User: The target is a globin domain-containing protein from Roseobacteraceae.

Target sequence: MKMTIERQDDIARIRRSWARVAAGGDVVARLFYIRLFEISPQTRAMFGTGMSDQARKLMQTLNWIVDHVDQPAALAPEARALAVRHVSYGVRPDQYPAVGQALIDTLSASLGDDFNEKDAAAWGRVYGTLSALMIAAAYPDEAQ

Starting binder: MKDYKEVIEDLKNKKINADNLAALYELGFAIAQVVGDEDYERFEELADKLFDAYFGEEEDEEDAFTEEDLDELLELLEKMMERKEARRRRAQ

Structure prediction before any mutation:
């Protein structure tokens, strides 16, 4: 995956908005799960106990993803491994849009005026690329 | 900024639902800029317990989220929000 000028702009917006959100620690991850379960209530059953631990782990994973968003050769194998692990949790391809929407809604609510329409579009494009790669890895017969 | 006093009142009245929890955590994000504050560290500890309790993840009786925990959480939120507002006024 070679970077383009548009992709470089998207990465810059993602890093800027994420740095502001990550300063809030695990709070943003709590907001994310609340929104995800509102958008897609069936996802709640995929989680057992320790939702606060899940929130903490989500922040660690997202920090790593954002740190490597300009390094697709390093990011892609880890994203594929992550997607494969989530198959055993019951995650299906049609839930990836709900995850993306919950993430973008959380960023928008947390950052308010500091998160404009171009920022949301940047997150949407990068998440779309990443989720397509993840779905293809986890469900190779469905991704054709 | 949301009126944190309304959020506190709703939660004191046991209106613990997705909307009120989201409002609480949005206020928590607003005060997260106070790094290393002992009040914020305690707030986060109780916020974790509340988050787990909301999803029905009950602990032992000694680890359960109690009405005293809720009172402490809301007192910390009020204290930190008032400090943040007072600091903002002095900077003007």
């Amino acid at each position: 995956m070679k970077m383009t000028i548009e992709r470089q702009d998207d990465i810059a917006r993602i890093r800027r908005s994420w740095a502001r959100v990550a300063a809030g620690g695990d709070v943003v991850a709590r907001l994310f799960y609340i929104r995800l379960f509102e958008i897609s209530p069936q996802t709640r059953a995929m989680f057992g106990t320790g939702m606060s631990d899940q929130a903490r782990k989500l922040m660690q994973t997202l920090n790593w993803i954002v740190d490597h968003v300009d390094q697709p050769a390093a990011l892609a194998p880890e994203a594929r491994a992550l997607a494969v692990r989530h198959v055993s949790y019951g995650v299906r391809p049609d839930q990836y849009p709900a995850v993306g929407q919950a993430l973008i809604d959380t960023l928008s609510a947390s950052l308010g005026d500091d998160f404009n329409e171009k920022d949301a579009a940047a997150w949407g494009r990068v998440y779309g690329t990443l989720s397509a790669l993840m779905i293809a890895a986890a469900y190779p017969d469905e991704a054709q | 900024m949301k009126d944190y006093k309304e959020v506190i009142e709703d939660l004191k009245n046991k209106k613990i639902n997705a909307d009120n929890l989201a409002a609480l955590y949005e206020l928590g994000f607003a005060i997260a800029q106070v790094v290393g504050d002992e009040d914020y560290e305690r707030f986060e500890e109780l916020a974790d317990k509340l988050f787990d309790a909301y999803f029905g993840e009950e602990e032992d009786e000694e680890d359960a989220f109690t009405e005293e925990d809720l009172d402490e959480l809301l007192e910390l939120l009020e204290k930190m929000m008032e400090r943040k507002e007072a600091r903002r006024r002095r900077a003007q």

Every structure and binding effect discussed here is computed, not measured.

What does A18S in the binder do to affinity for the target?

Reply: It leaves predicted affinity about the same. A18, in binder helix 2, rests against target E38, and serine's hydroxyl makes that a hydrogen bond. The bond may merely replace one with water. The starting design remains the incumbent, the best so far.

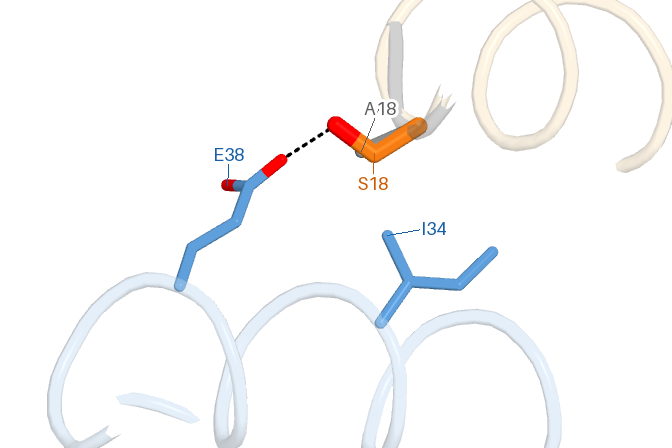
A18S beside target I34 and E38, with the old side chain gray, the new one orange and target residues blue. Only one of the repeated predictions is pictured each time, with dashes for its possible hydrogen bonds; the text follows the consensus of the predictions, so the two can differ.

User: Evaluate A18L, A22V, F51H and E57D together: better binder, worse or equivalent?

Reply: A far worse binder, by prediction, with no reliable pose. In the incumbent, F51 of helix 3 sits among target R30, Y33, I34, M51 and S52, while loop residue E57 forms a salt bridge with target R44. A more polar ring and a shorter acid may fit poorly, but the bulkier helix 2 swaps could also matter.

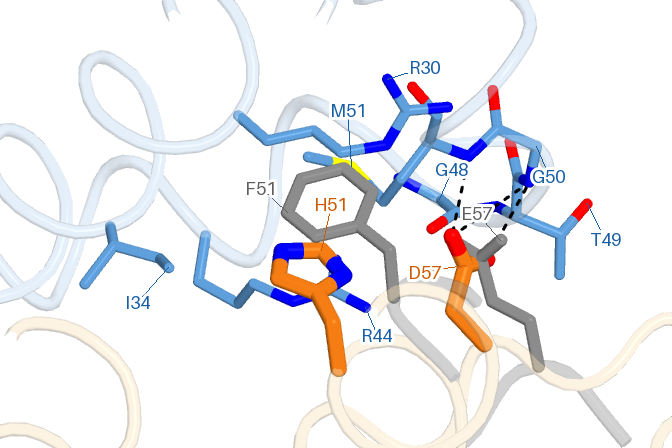
F51H and E57D with target R30, I34, R44 and G48 through M51.

User: Statement: F29Y would impair recognition of the target. True?

Reply: Not true; predicted recognition improves. F29, in helix 2, lies against target R20, V21, G24, V28, S110 and L111. The pose shifts, and tyrosine instead meets target G24 and V27 and hydrogen bonds to the backbone of A23 and G24. Its hydroxyl plausibly supports this arrangement. F29Y becomes the incumbent.

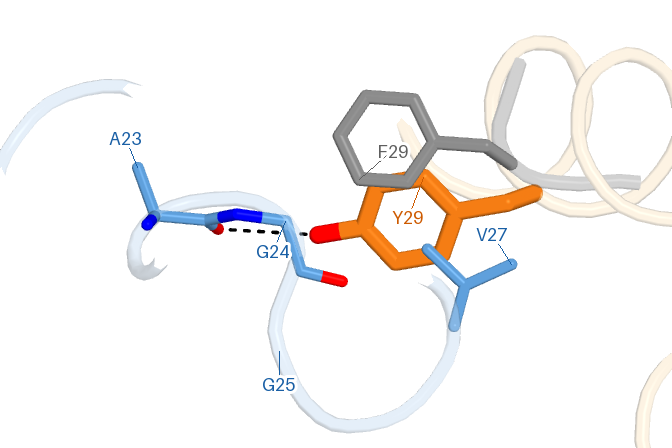
F29Y near target A23, G24, G25 and V27, with the old binder overlaid on the new pose.

User: Does binding get worse or better with A18S on this incumbent?

Reply: Far worse, the prediction says. A18 still touches target E38 in the incumbent, but the serine variant has no dependable placement. The contacts don't explain why a previously neutral swap now costs so much.

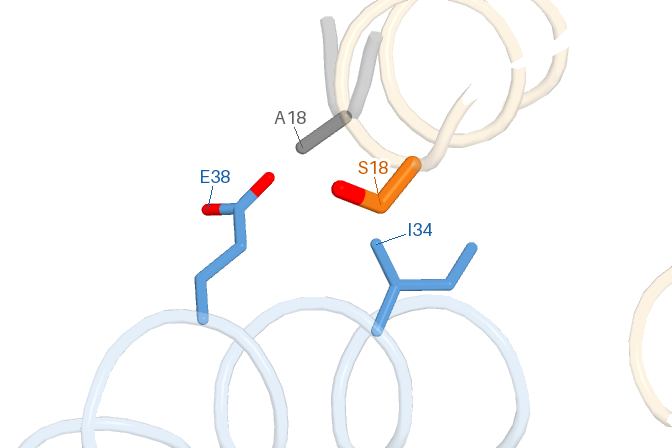
A18S with target I34 and E38.

User: Classify Y25W, Y29L, F55L and E57D together as affinity-enhancing, affinity-reducing or neutral.

Reply: Strongly affinity-reducing, as modelled. The binder shifts, and W25 in helix 2 trades tyrosine's contact with target R30 for V27 and L31. Binder L29 cannot make the hydroxyl's hydrogen bonds, L55 in helix 3 loses target I34 and R44, and D57 loses the bridge to target R44. No single swap can be blamed.

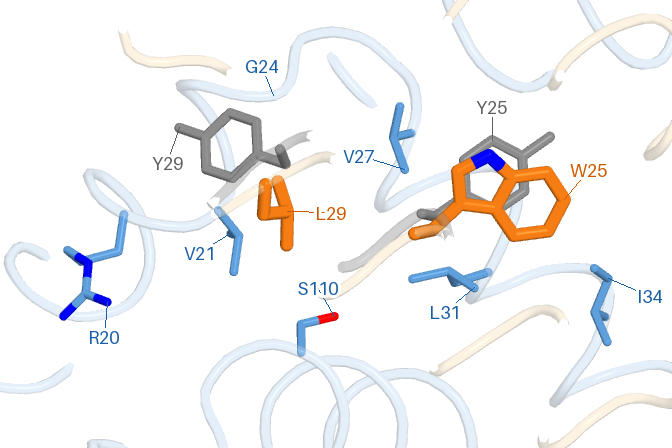
Y29L and Y25W among target R20, V21, G24, V27, L31, I34 and S110.

User: What do A22N, D48L, F51L and F55W do to affinity?

Reply: They sharply reduce predicted affinity, and no trustworthy pose emerges. D48L, in helix 3, removes the charge that pairs with target R30. The binder's F51 and F55 both cover target I34 and F37, so shrinking one and enlarging the other may spoil that fit. A22 only grazes the target, and its swap's share is unknown.

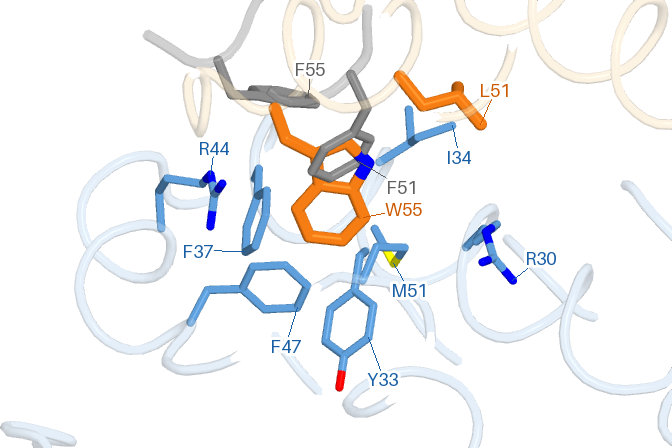
F55W and F51L overlaid on the earlier pose, near target R30, Y33, I34, F37 and R44.

User: Evaluate A18K with E57W.

Reply: A far worse binder, computationally. W57 gives up the salt bridge but spreads over target F37, R44, F47, G48 and M51, also hydrogen bonding to F47's backbone. K18 only brushes target E38 despite their opposite charges. The pose moves and binder E44 loses its bridge to target R30, so extensive local packing doesn't guarantee a better design.

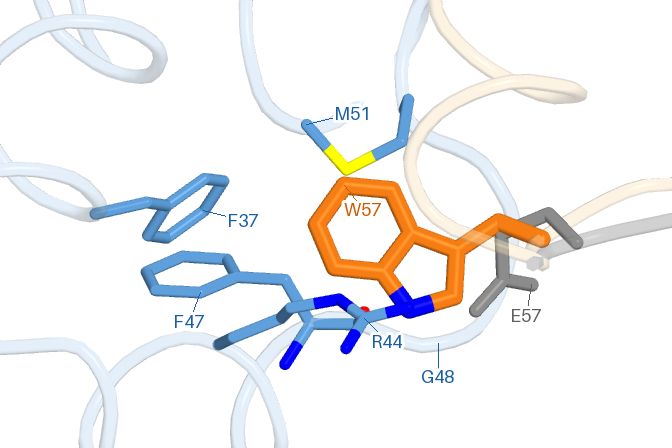
E57W against target F37, R44, F47, G48 and M51.

User: Statement: A18K, L21I, Y29K and D48E together would impair recognition. True?

Reply: True; predicted recognition is severely impaired, leaving the binder's position uncertain. Y29K replaces the ring on target G24 and V27 with a flexible, charged chain. L21I changes the shape that meets target I34, and D48E lengthens the acid facing target R30. Any of these, or A18K, could contribute.

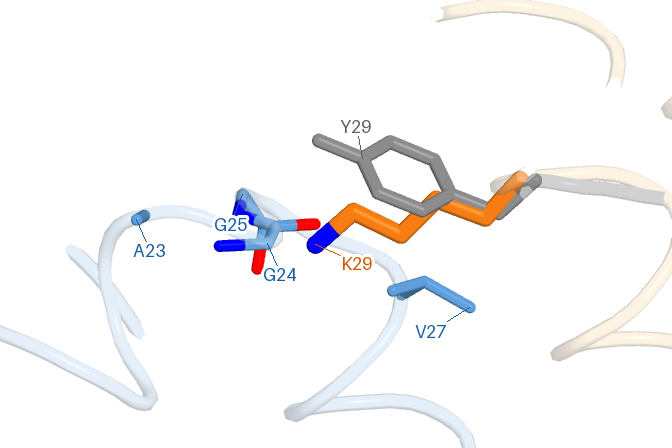
Y29K overlaid on the earlier pose, beside target A23, G24, G25 and V27.

User: Does binding get worse or better with L21K, Y25F, F51D and E57P?

Reply: Most likely far worse, and the model finds no convincing pose. Binder L21 and F51 both shield the hydrophobic target I34, where charges would probably be costly to bury. Proline also removes the bridge to target R44. The milder Y25F can't be judged in this company.

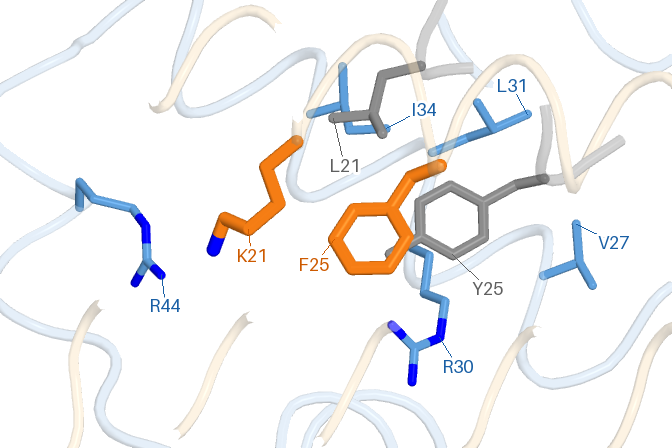
Y25F and L21K near target V27, R30, L31, I34 and R44.

User: Classify F55L on its own.

Reply: Affinity-reducing, by prediction. Leucine keeps target F37 and R44 and adds F47, but loses I34, as does binder L21. The larger ring seems better able to span this hydrophobic surface. The F29Y design stays the incumbent.

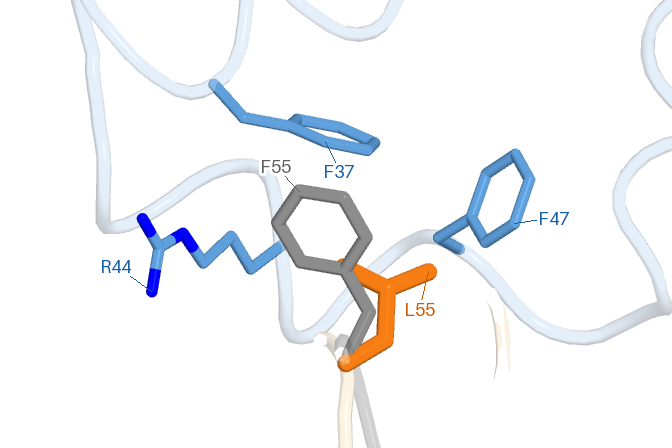
F55L with target F37, R44 and F47.

User: What do D48S and E57D do to affinity?

Reply: They lower computed affinity. S48 retains only a hydrogen bond to target R30 in place of a salt bridge, and the shorter D57 leaves target R44 for T49. The pose shifts, and losing both charge pairs plausibly outweighs a new one between binder E26 and target R35.

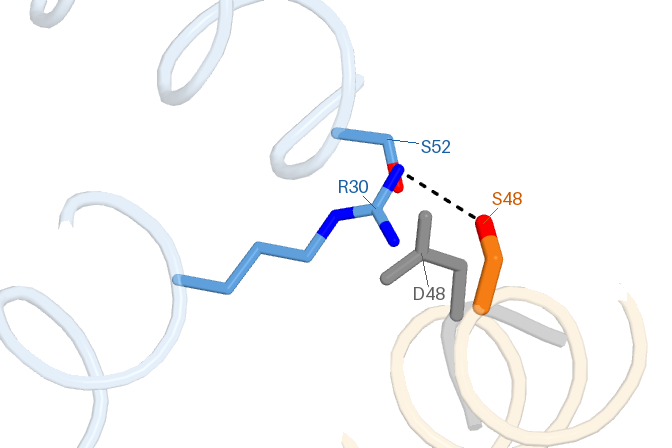
D48S near target R30 and S52.

User: Evaluate A18S with E57F.

Reply: A better binder, as predicted, and the new incumbent. F57 exchanges the salt bridge for packing against target F37, R44, F47, G48 and M51, a largely hydrophobic pocket that suits a ring. S18 touches target E38 much as alanine does. That points toward F57, but it isn't tested alone, and tryptophan reaches the same residues in a far worse design.

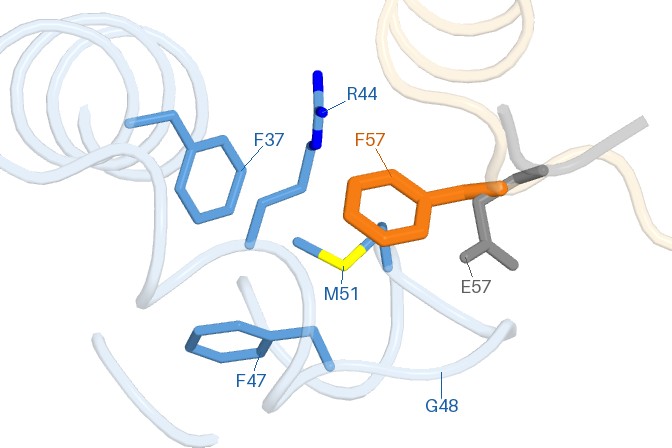
E57F against target F37, R44, F47, G48 and M51.

User: Statement: F55L would impair recognition in this incumbent. True?

Reply: True, and the predicted loss is large. Leucine again holds target F37 and R44 but misses I34. Binder L21 also leaves that residue, and binder F51 loses target R30 and Y33, suggesting that the ring at 55 helps seat its neighbors.

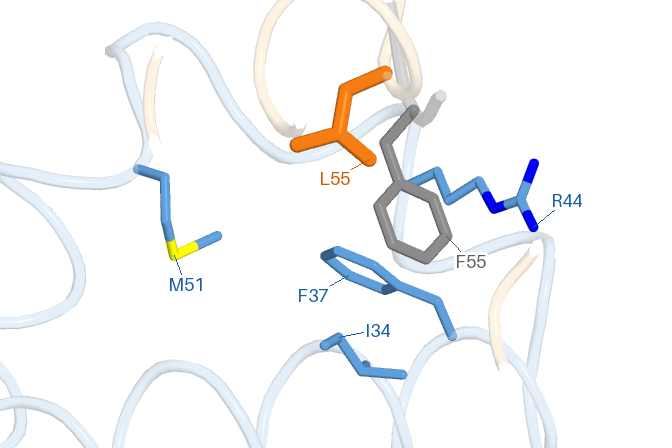
F55L with target I34, F37, R44 and M51.

User: Does binding get worse or better with A22I, E26K, Y40A and F51L?

Reply: Far worse, most likely, with no credible modelled pose. Binder A22 now contacts target I34, so isoleucine may crowd it, while F51L removes a central ring. E26K reverses a charge beside target L31 and near the positive R35. Binder Y40 hardly reaches target V27. The individual effects can't be separated.

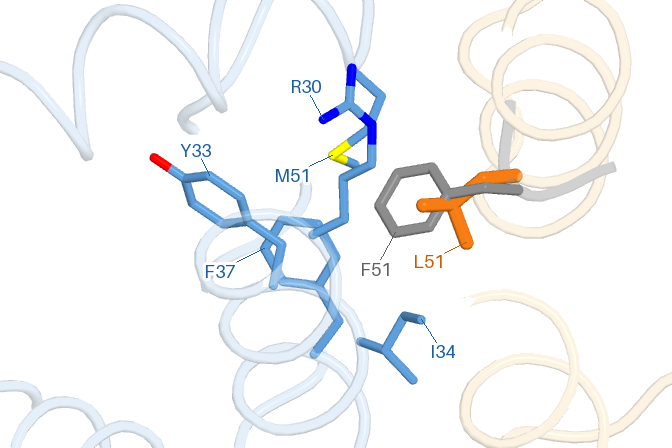
F51L among target R30, Y33, I34, F37 and M51.

User: Classify L21F with A22E.

Reply: Strongly affinity-reducing in the prediction, which yields no firm placement. Both original side chains rest on target I34. Extra bulk, a charge against that hydrophobic residue, or repulsion from target E38 could be responsible.

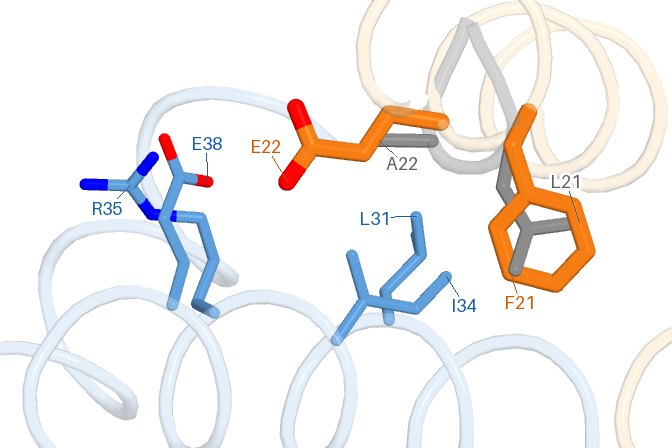
A22E and L21F near target L31, I34, R35 and E38.

User: What does Y29F do to affinity?

Reply: It raises predicted affinity. In this incumbent, Y29 only leans on target G24, without its earlier hydrogen bonds. Phenylalanine reaches target V21, G24, V28 and S110. The hydroxyl apparently pays off only when it has partners. This reversion becomes the incumbent, keeping S18 and F57.

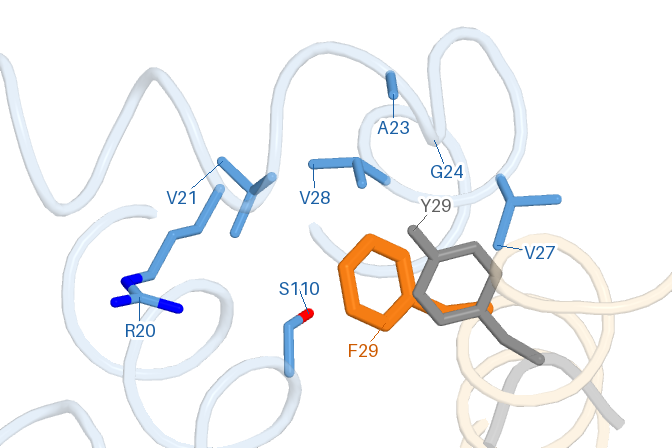
Y29F among target R20, V21, A23, G24, V27, V28 and S110.

User: Evaluate A32Q, E44L, F55Y and R90A together.

Reply: A better binder, according to the model. Q32, in helix 2, reaches the backbone of target A23 with a hydrogen bond, where alanine has no lasting contact. L44, in helix 3, keeps target V27 and adds D26, removing an acid near that negative residue. Y55 preserves phenylalanine's contacts, and position 90 stays off the interface. Credit can't be assigned individually, and all are carried into the new incumbent.

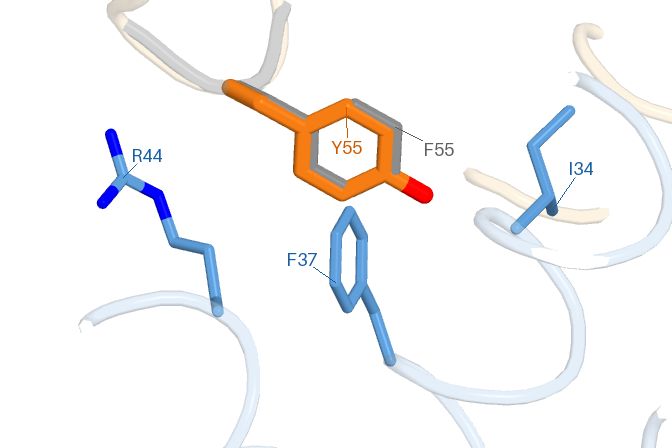
F55Y against target I34, F37 and R44.

User: Statement: L21F, F29N, D52Q and F57Y together would impair recognition. True?

Reply: True; predicted recognition suffers greatly. F21 still meets target I34, but N29 leaves the ring's site and touches only target V27. Q52, in helix 3, loses aspartate's salt bridge to target R30, and Y57 makes no stable contact. The pocket may not accommodate its hydroxyl, though the other swaps could be displacing it.

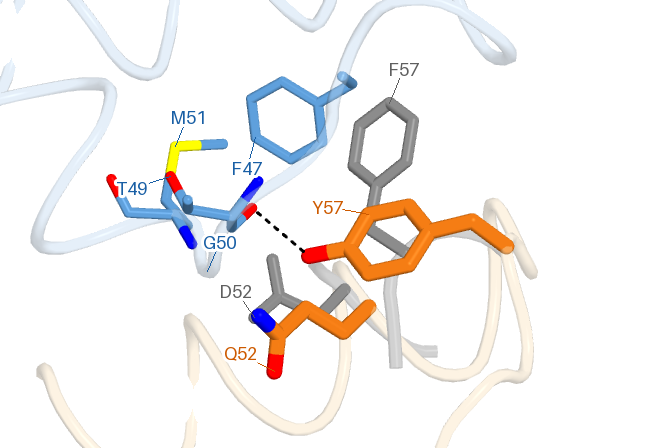
F57Y and D52Q near target F47, T49, G50 and M51.

User: Which design is best overall?

Reply: The one carrying A18S, A32Q, E44L, F55Y, E57F and R90A, with F29 restored. It is predicted to bind far better than the start, with a confidently modelled interface.

Final binder: MKDYKEVIEDLKNKKINSDNLAALYELGFAIQQVVGDEDYERFLELADKLFDAYYGFEEDEEDAFTEEDLDELLELLEKMMERKEARRRAAQ

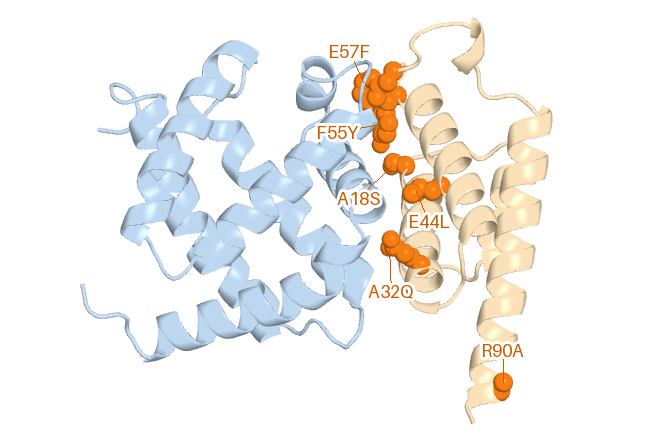
The final complex, with the target pale blue, the binder pale orange and side chains that differ from the start as orange spheres.

User: What does this target want from a binder?

Reply: The predictions favor hydrophobic cover for target I34 from binder L21, a small A22, Y25, F51 and an aromatic residue at 55. They favor F57 in the pocket by target F37, F47 and M51, and F29 by target V21 and V28, with tyrosine at 29 preferred only in a pose where it hydrogen bonds.

Around that core, the favored design pairs binder D48 and D52 with target R30, and binder E26 with target R35. Binder S18, Q32 and L44 add edge contacts, though none shows a benefit alone.

The clearest thing to avoid is leucine at 55. Charges at binder 21, 22 or 51, smaller side chains at 51 and loss of the acids facing target R30 also look unfavorable, although that evidence comes only from combined swaps.